The surface that this minibinder covered on its target, a riboflavin kinase from a Clostridiales bacterium, was made of the N-terminus, neighbouring strands and a loop in which acidic residues sat beside prolines. All structures and binding effects described here were computed, and they would need experiments to confirm them.

Target sequence: MLHELTDVVMQGKRVGRRLGTPTANLPYPTGEDAPPDGIYVARVILPQQGGRVVNGVLSQGKHPTLPEGVPTVEVHLFDFDESLYGQKVIVQYLKYLRPEKTFASVELMRAQIARDISAARAYFAATSSYPE

Starting binder sequence: DRRQSLKVLKKFEGNAFKNLKKGKISLKTFINRLIAVAEHLVEVAKDKKEEAEKIVAEMKKARAADLSDEEKRKKFSELRKELSDLLKELLAQ

In silico complex, binder last:
Amino acid sequence: MLHELTDVVMQGKRVGRRLGTPTANLPYPTGEDAPPDGIYVARVILPQQGGRVVNGVLSQGKHPTLPEGVPTVEVHLFDFDESLYGQKVIVQYLKYLRPEKTFASVELMRAQIARDISAARAYFAATSSYPE
Amino acid sequence: DRRQSLKVLKKFEGNAFKNLKKGKISLKTFINRLIAVAEHLVEVAKDKKEEAEKIVAEMKKARAADLSDEEKRKKFSELRKELSDLLKELLAQ
Repeated sequence: MLHELTDVVMQGKRVGRRLGTPTANLPYPTGEDAPPDGIYVARVILPQQGGRVVNGVLSQGKHPTLPEGVPTVEVHLFDFDESLYGQKVIVQYLKYLRPEKTFASVELMRAQIARDISAARAYFAATSSYPE
Repeated sequence: DRRQSLKVLKKFEGNAFKNLKKGKISLKTFINRLIAVAEHLVEVAKDKKEEAEKIVAEMKKARAADLSDEEKRKKFSELRKELSDLLKELLAQ
């Protein structure tokens, strides 16, 4: 993995969503070793759920489509519809996919999100046969 | 964007080394982070793909070897320098 952080899931905001409906919102990382902004293949470990592991896509950065947007980390978890609000989670940055983008339309944004999800699912399919 | 990916990988390589020196991560974690950077570099190295693959192979061989922590520190300091130099070369293109 490229980076790991641990933090408490914050209450989600609907404004400035980069990954559709994100499953978890986390504080923006600070300090000299903070990962670069962008879209990543990610994995989340849920200590309060017996160490359950959930695959996903992570977006880190500012909200370039909204002038008052607050910098955040947003994680979309695959096949997962539970609230994680207030839970401590471990987030693993596995692979950098791309920088953040602004989109001319919602359709272009949704197409890019679909490509990001496809790339992440391919990553997990290719790595499931190898020990970490 | 390939160039942005190279900048991101160089940042992660540098952060891993800084964090090792500060004692924020273990030697095992440092080794695994370098290998993750090197493996990603293979995908974006273009004309230097074979050089990146050689670095990955050398890192995996050294990780698996029956070496003391001190021997691993020395070996991975050398391999990190090779990785950093390749990243710098590609960014200079």

The binder began with two helices against this surface. On helix 1, Val8 and Phe12 lay on a largely nonpolar patch that included the target's Leu2, Pro35, Pro36, Tyr40 and Tyr96, while Lys11, Asn15, Asn19 and Lys22 met the target's acidic loop at Glu32 and Asp33. Helix 2 reached the target's Met1 and Lys95. Each mutant was built on, and compared with, the best design so far, called the baseline.

Q4V+A36G+H40Q was a probable improvement in predicted binding. On helix 2, His40 had only packed on the target's Lys95; glutamine kept that contact and hydrogen-bonded to the backbone of the target's Tyr96. Val4 gave up packing on the target's Pro99, Gly36 merely grazed the target's Met1 and Leu2, and the binder's Arg33 settled against Leu2 and His3. An amide suits exposed strand backbone, but no mutation could be credited separately. All three entered the baseline.

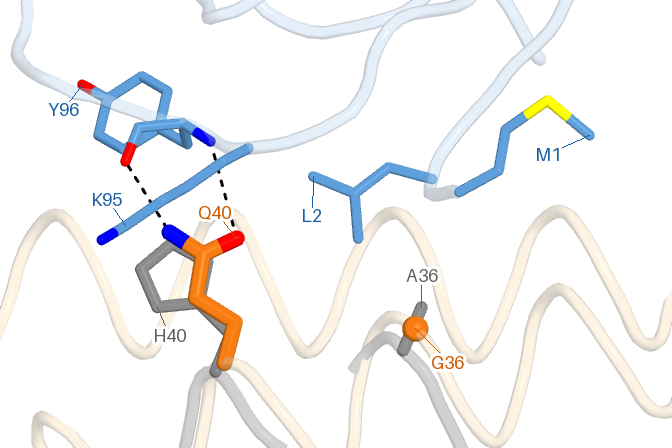
H40Q and A36G beside the target's Met1, Leu2, Lys95 and Tyr96, with old side chains gray, new ones orange and target residues blue. The close-ups each come from a single predicted structure, whose polar contacts are dashed; some don't hold up in repeat predictions, and the text doesn't count them.

The D1F+F12N+E43K change was predicted to hurt binding severely, leaving no reliable placement on the target. Asp1 had made no steady contact, but Phe12 had packed among the target's Leu2, His3, Pro35, Pro36 and Tyr40, and Glu43 had paired with its Lys95. Losing the ring and reversing the charge were both plausible causes.

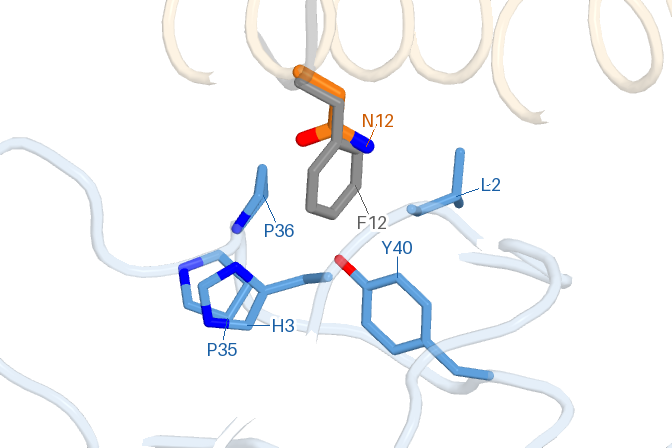
F12N, overlaid on the earlier design's pose, with the target's Leu2, His3, Pro35, Pro36 and Tyr40.

The V8M+R33N+G36F form performed far worse than the baseline in the predictions and could not be positioned with confidence. Val8 had rested on the target's Pro36 and Tyr96, Arg33 on its Leu2 and His3, and Gly36 near its N-terminus. The larger side chains at 8 and 36 may have crowded the interface.

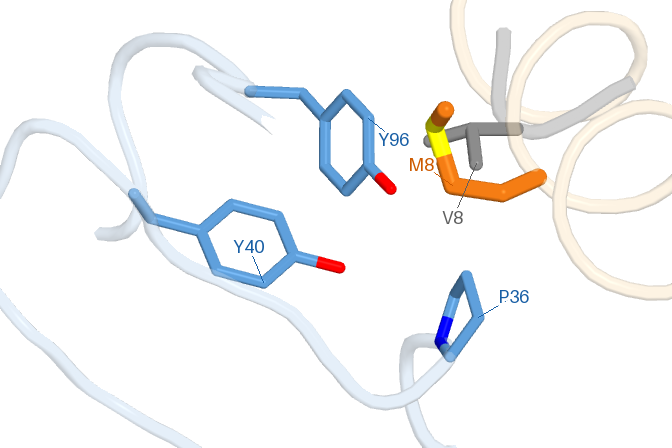
V8M with the target's Pro36, Tyr40 and Tyr96.

Taken alone, K11W was predicted to bind more tightly than the baseline. On helix 1, lysine had hydrogen-bonded to the backbone of the target's Glu32 and touched Pro36; tryptophan lay along the loop from Asp33 through Pro36. A broad aromatic face stacks well on prolines, which probably explained the gain. The binder's Lys18 and Lys24 also formed salt bridges with Asp33, and Asn15 shifted its hydrogen bond from that residue's backbone to its side chain. Trp11 joined the baseline.

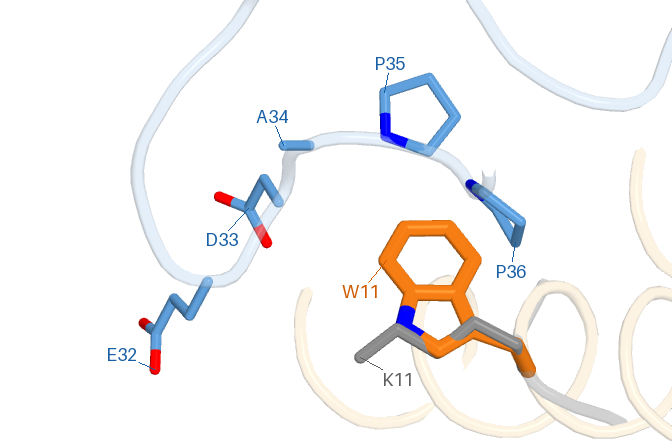
K11W with the target's loop from Glu32 to Pro36.

D1A+N19S+Q40F was a probable impairment, and a large one. In the baseline, Gln40 now hydrogen-bonded to the backbone of both Leu94 and Tyr96 of the target. Phenylalanine packed on Lys95 and Tyr96 but could make neither bond. Ser19 lost the hydrogen bond to the target's Asp33, while position 1 stayed marginal. The missing backbone bonds were a likely contributor, and the baseline stood.

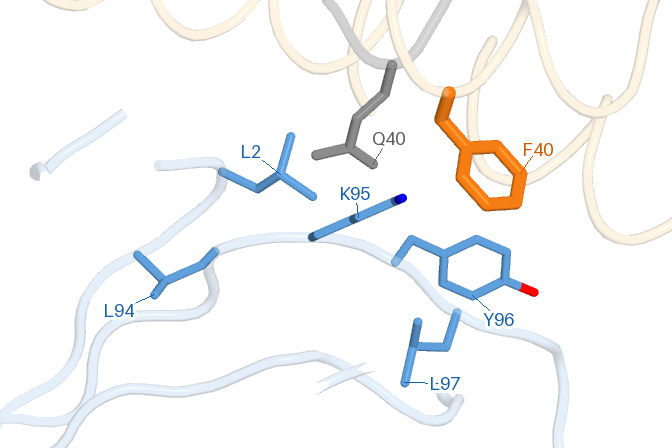
Q40F with the target's Leu2, Leu94, Lys95, Tyr96 and Leu97.

The N32S change was computed to be neutral for binding and was not kept. Asn32, on helix 2, had only brushed the target's Met1 and Glu132, and serine still brushed Met1, so there was apparently little to lose.

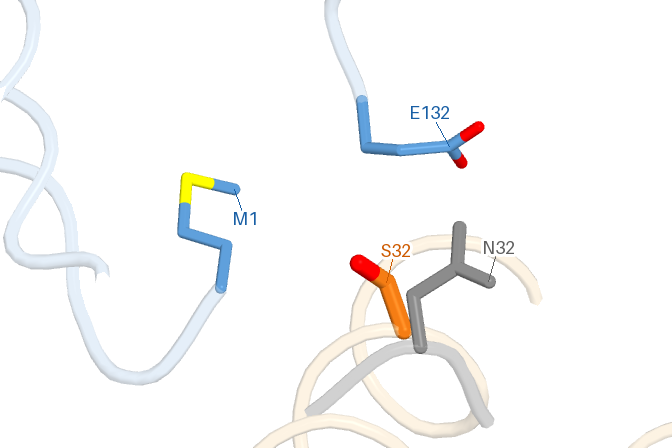
N32S with the target's Met1 and Glu132.

The K18N form was predicted to perform on a par with the baseline, which remained in place. Asparagine gave up the lysine's salt bridges to the target's Glu32 and Asp33, while the binder's Asn15 gained a hydrogen bond to the Glu32 backbone. Surface salt bridges compete with water and often add little, as seemed true here.

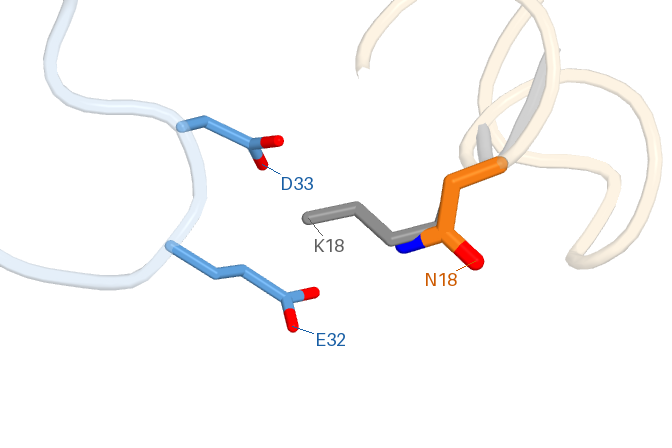
K18N with the target's Glu32 and Asp33.

W11Y+N19D+Q40L was expected to bind far less tightly than the baseline. Tyr11 kept the target's prolines and hydrogen-bonded to the backbone of Ala34, but covered less of the loop. Asp19 brought a negative charge toward the target's Asp33 and lost contact, and Leu40 retained only the packing on Lys95, without backbone bonds. Any of these could have contributed.

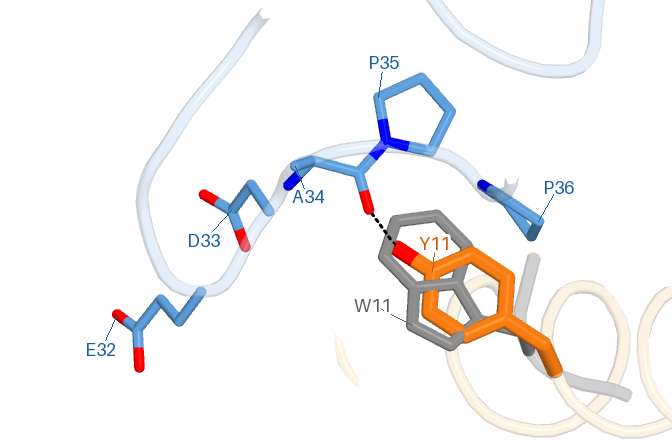
W11Y with the target's loop from Glu32 to Pro36.

N15D+K24R+Q40M impaired modelled binding by a wide margin. Asp15 replaced a hydrogen bond to the target's Asp33 with a close approach of like charges, whereas Arg24, in a binder loop, preserved the salt bridge. Met40 packed on the target's Leu2, Lys95 and Tyr96 but again lacked the backbone bonds. Repulsion and lost hydrogen bonds were the likelier causes.

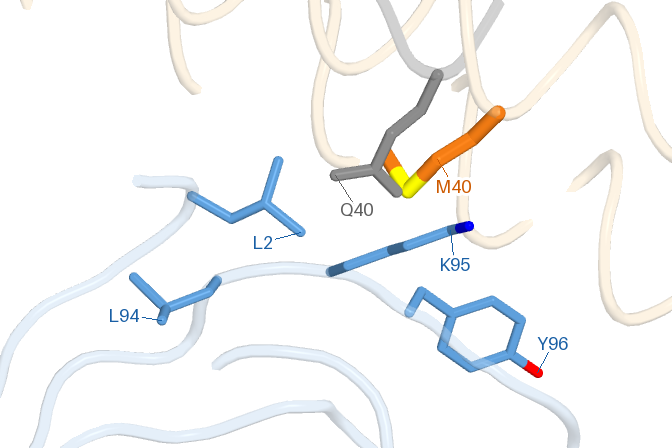
Q40M with the target's Leu2, Leu94, Lys95 and Tyr96.

The F12S+K18Y+R33L change hurt predicted binding badly. Ser12 hydrogen-bonded to the backbone of the target's Leu2 but abandoned the rest of the phenylalanine's site. Tyr18 traded salt bridges for a hydrogen bond and packing at the target's Glu32, and Leu33 packed on its Met1 and Leu2. These new contacts apparently could not offset the losses, which included the bond from Gln40 to the target's Tyr96.

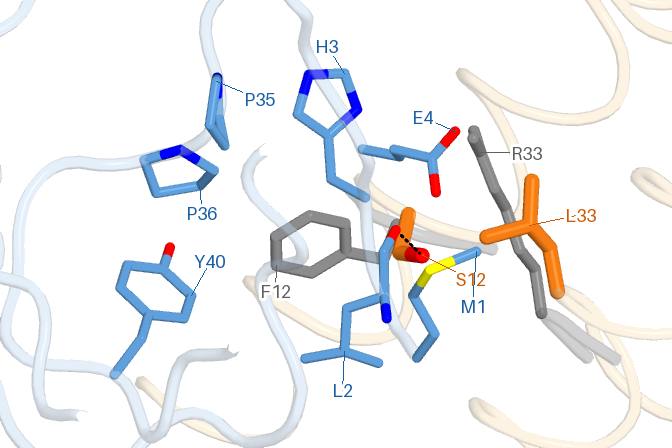
F12S and R33L with the target's Met1 to Glu4, Pro35, Pro36 and Tyr40.

In the model, the K22N+K24R+R33F form performed worse than the baseline. Asn22 lost the salt bridge to the target's Glu32, and Arg24 this time scarcely reached Asp33. Phe33 spread over the target's Met1, Leu2 and His3, where arginine had packed only on Leu2. Weaker charge pairing or the loss of Arg33 could have been responsible.

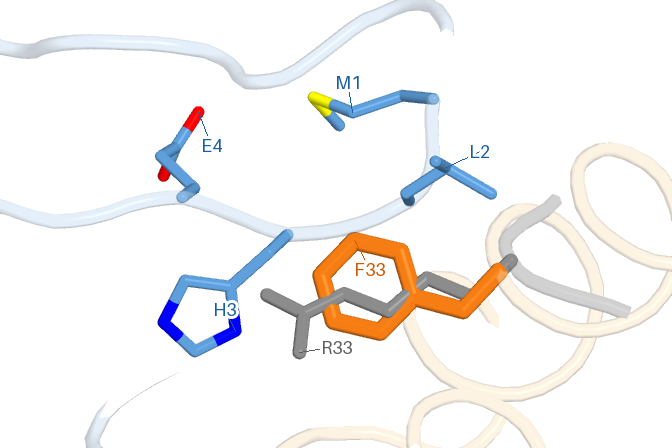
R33F with the target's Met1, Leu2, His3 and Glu4.

N15D+K24Q+R63W was expected to bind less tightly than the baseline. Asp15 again sat close to the target's Asp33, and Gln24 lost the salt bridge to it. On helix 3, Trp63 made no steady contact where arginine had grazed the target's Glu132. A more negative face toward the acidic loop was the simplest explanation.

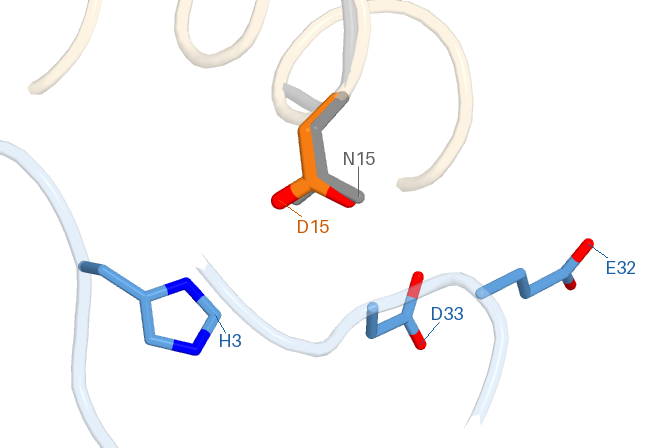
N15D with the target's His3, Glu32 and Asp33.

N19G was a probable wash for computed binding and was not adopted. Both the asparagine's hydrogen bond and the salt bridge from the binder's Lys18 to the target's Asp33 disappeared. The bond looked dispensable, suggesting that the earlier mutants carrying N19S or N19D had suffered for other reasons.

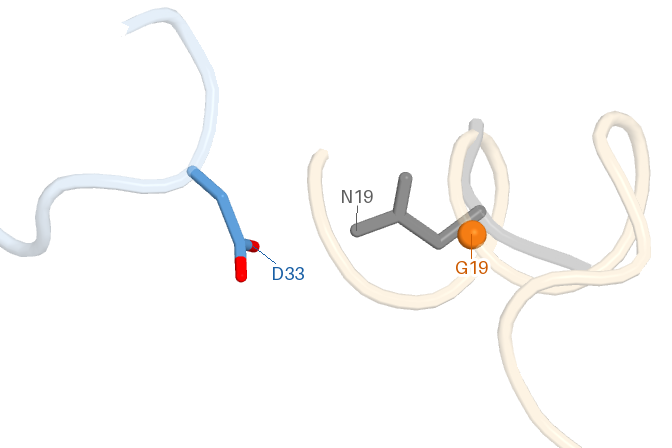
N19G with the target's Asp33.

The K18L change was predicted to be neutral, leaving the baseline unchanged. Leucine only skimmed the target's Glu32, while the binder's Trp11 gained packing on His3 and Asn15 again bonded to the Glu32 backbone. Polar and nonpolar replacements thus agreed that the charge at 18 was optional.

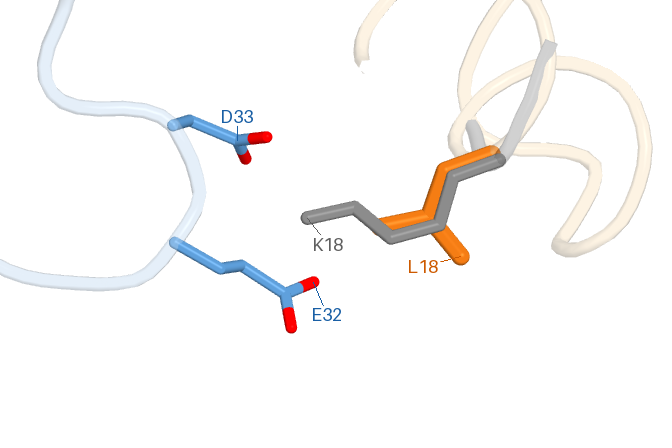
K18L with the target's Glu32 and Asp33.

The G36M form performed worse than the baseline in the calculations. Methionine packed on the target's Met1 and Leu94, but the binder's Phe12 lost His3 and its Arg33 lost Leu2. Bulk here may have pushed neighbouring residues off the target's N-terminal strand, an idea consistent with the mutant carrying G36F.

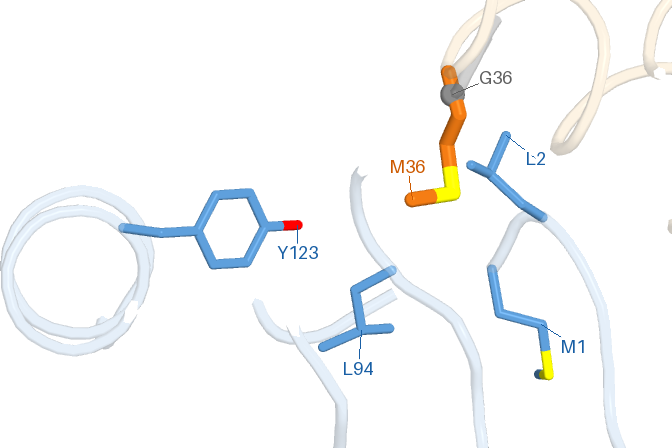
G36M with the target's Met1, Leu2, Leu94 and Tyr123.

Taken alone, F12L was predicted to bind far less tightly than the baseline. Leucine made no steady target contact, the binder shifted, and Trp11, Asn15 and Lys18 lost contacts with the acidic loop. Hydrophobicity was apparently not enough. Together with the asparagine and serine mutants, this suggested that the ring's size and flat shape anchored helix 1.

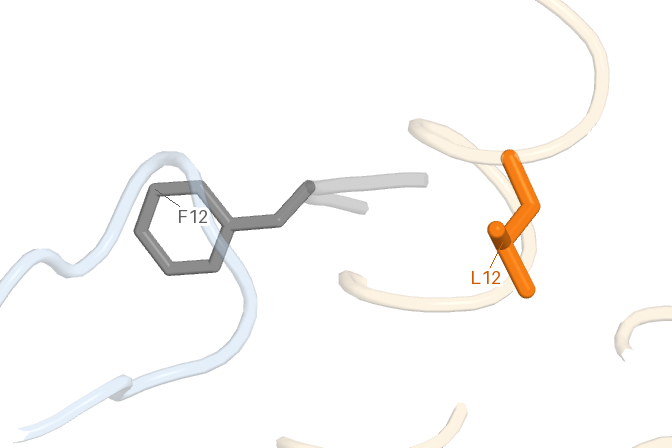
F12L, with the old binder overlaid on the new pose and no target residue near enough to draw.

N32T made no clear difference to predicted binding and was not retained. Threonine packed on the target's Met1, which asparagine had barely reached. As with serine, the position appeared too peripheral to matter much.

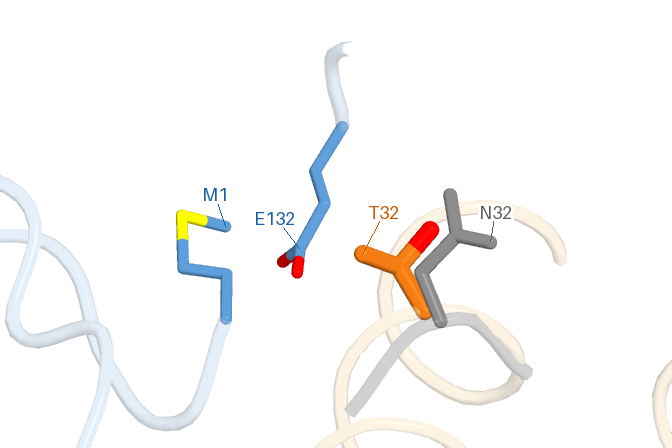
N32T with the target's Met1 and Glu132.

The V8L change was computed to hurt binding greatly. Leucine packed on the target's Pro36 and Tyr96 just as valine had, so the contacts did not explain the result. A snug site with no room for a longer side chain would fit both this mutant and the one carrying V8M.

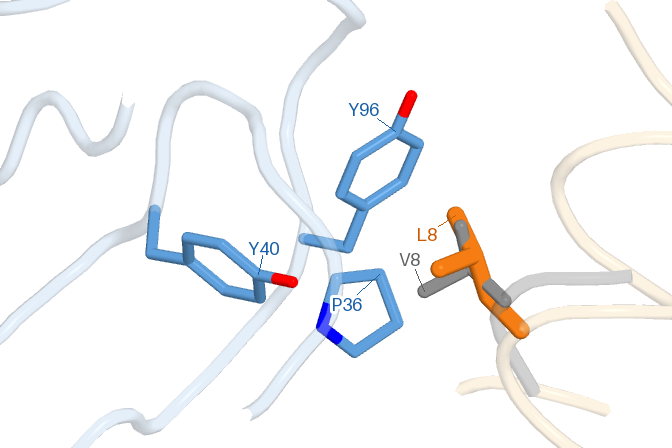
V8L with the target's Pro36, Tyr40 and Tyr96.

The R33H form was predicted to perform worse than the baseline. Histidine packed on the target's Met1, Leu2 and His3 and hydrogen-bonded to the Met1 backbone, yet the binder's Asn15 lost its bond to Asp33. The cause was unclear, although every replacement of Arg33 had removed a positive charge facing a rather acidic surface.

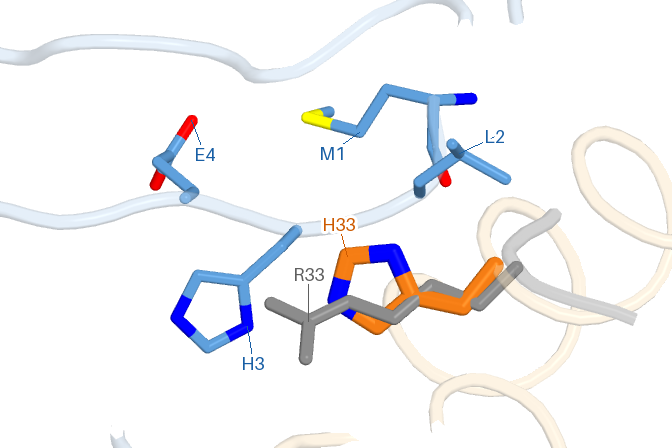
R33H with the target's Met1, Leu2, His3 and Glu4.

The best design overall was therefore Q4V+K11W+A36G+H40Q, which had a confidently modelled interface and was predicted to bind far better than the starting binder.

Final binder sequence: DRRVSLKVLKWFEGNAFKNLKKGKISLKTFINRLIGVAEQLVEVAKDKKEEAEKIVAEMKKARAADLSDEEKRKKFSELRKELSDLLKELLAQ

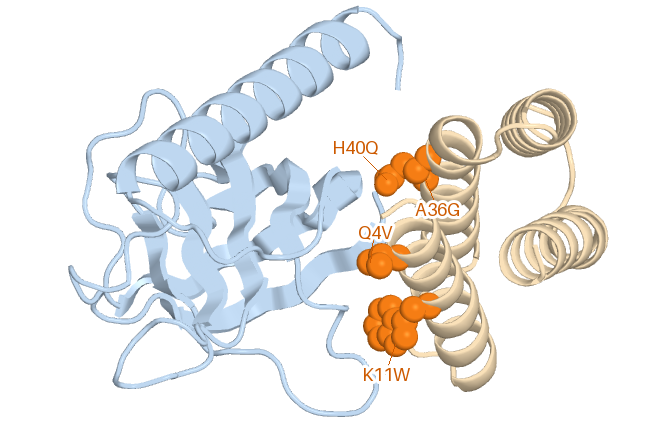
The whole final complex, with the target pale blue, the binder pale orange and side chains that differ from the start as orange spheres.

For this target, the predictions favored a closely fitted nonpolar core on the binder's helix 1: compact valine at 8 against the target's Pro36 and Tyr96, phenylalanine at 12 among its Leu2, prolines and Tyr40, and tryptophan at 11 along its proline-bearing loop. On helix 2 they favored glycine at 36, arginine at 33 and a glutamine at 40 able to hydrogen-bond to strand backbone, although that glutamine was never tested alone. Neither was the binder's Glu43, which paired with the target's Lys95.

Toward the target's Glu32 and Asp33, the predictions leaned to neutral polar or positive side chains, such as the binder's Asn15, Lys22 and Lys24, again on evidence from combined mutations. Binder positions 18, 19 and 32 tolerated the single changes tried. The things to avoid were extra bulk at 8 or 36, loss of the ring at 12, a purely nonpolar side chain at 40 and negative charge facing the acidic loop. Added contacts did not by themselves improve predicted binding.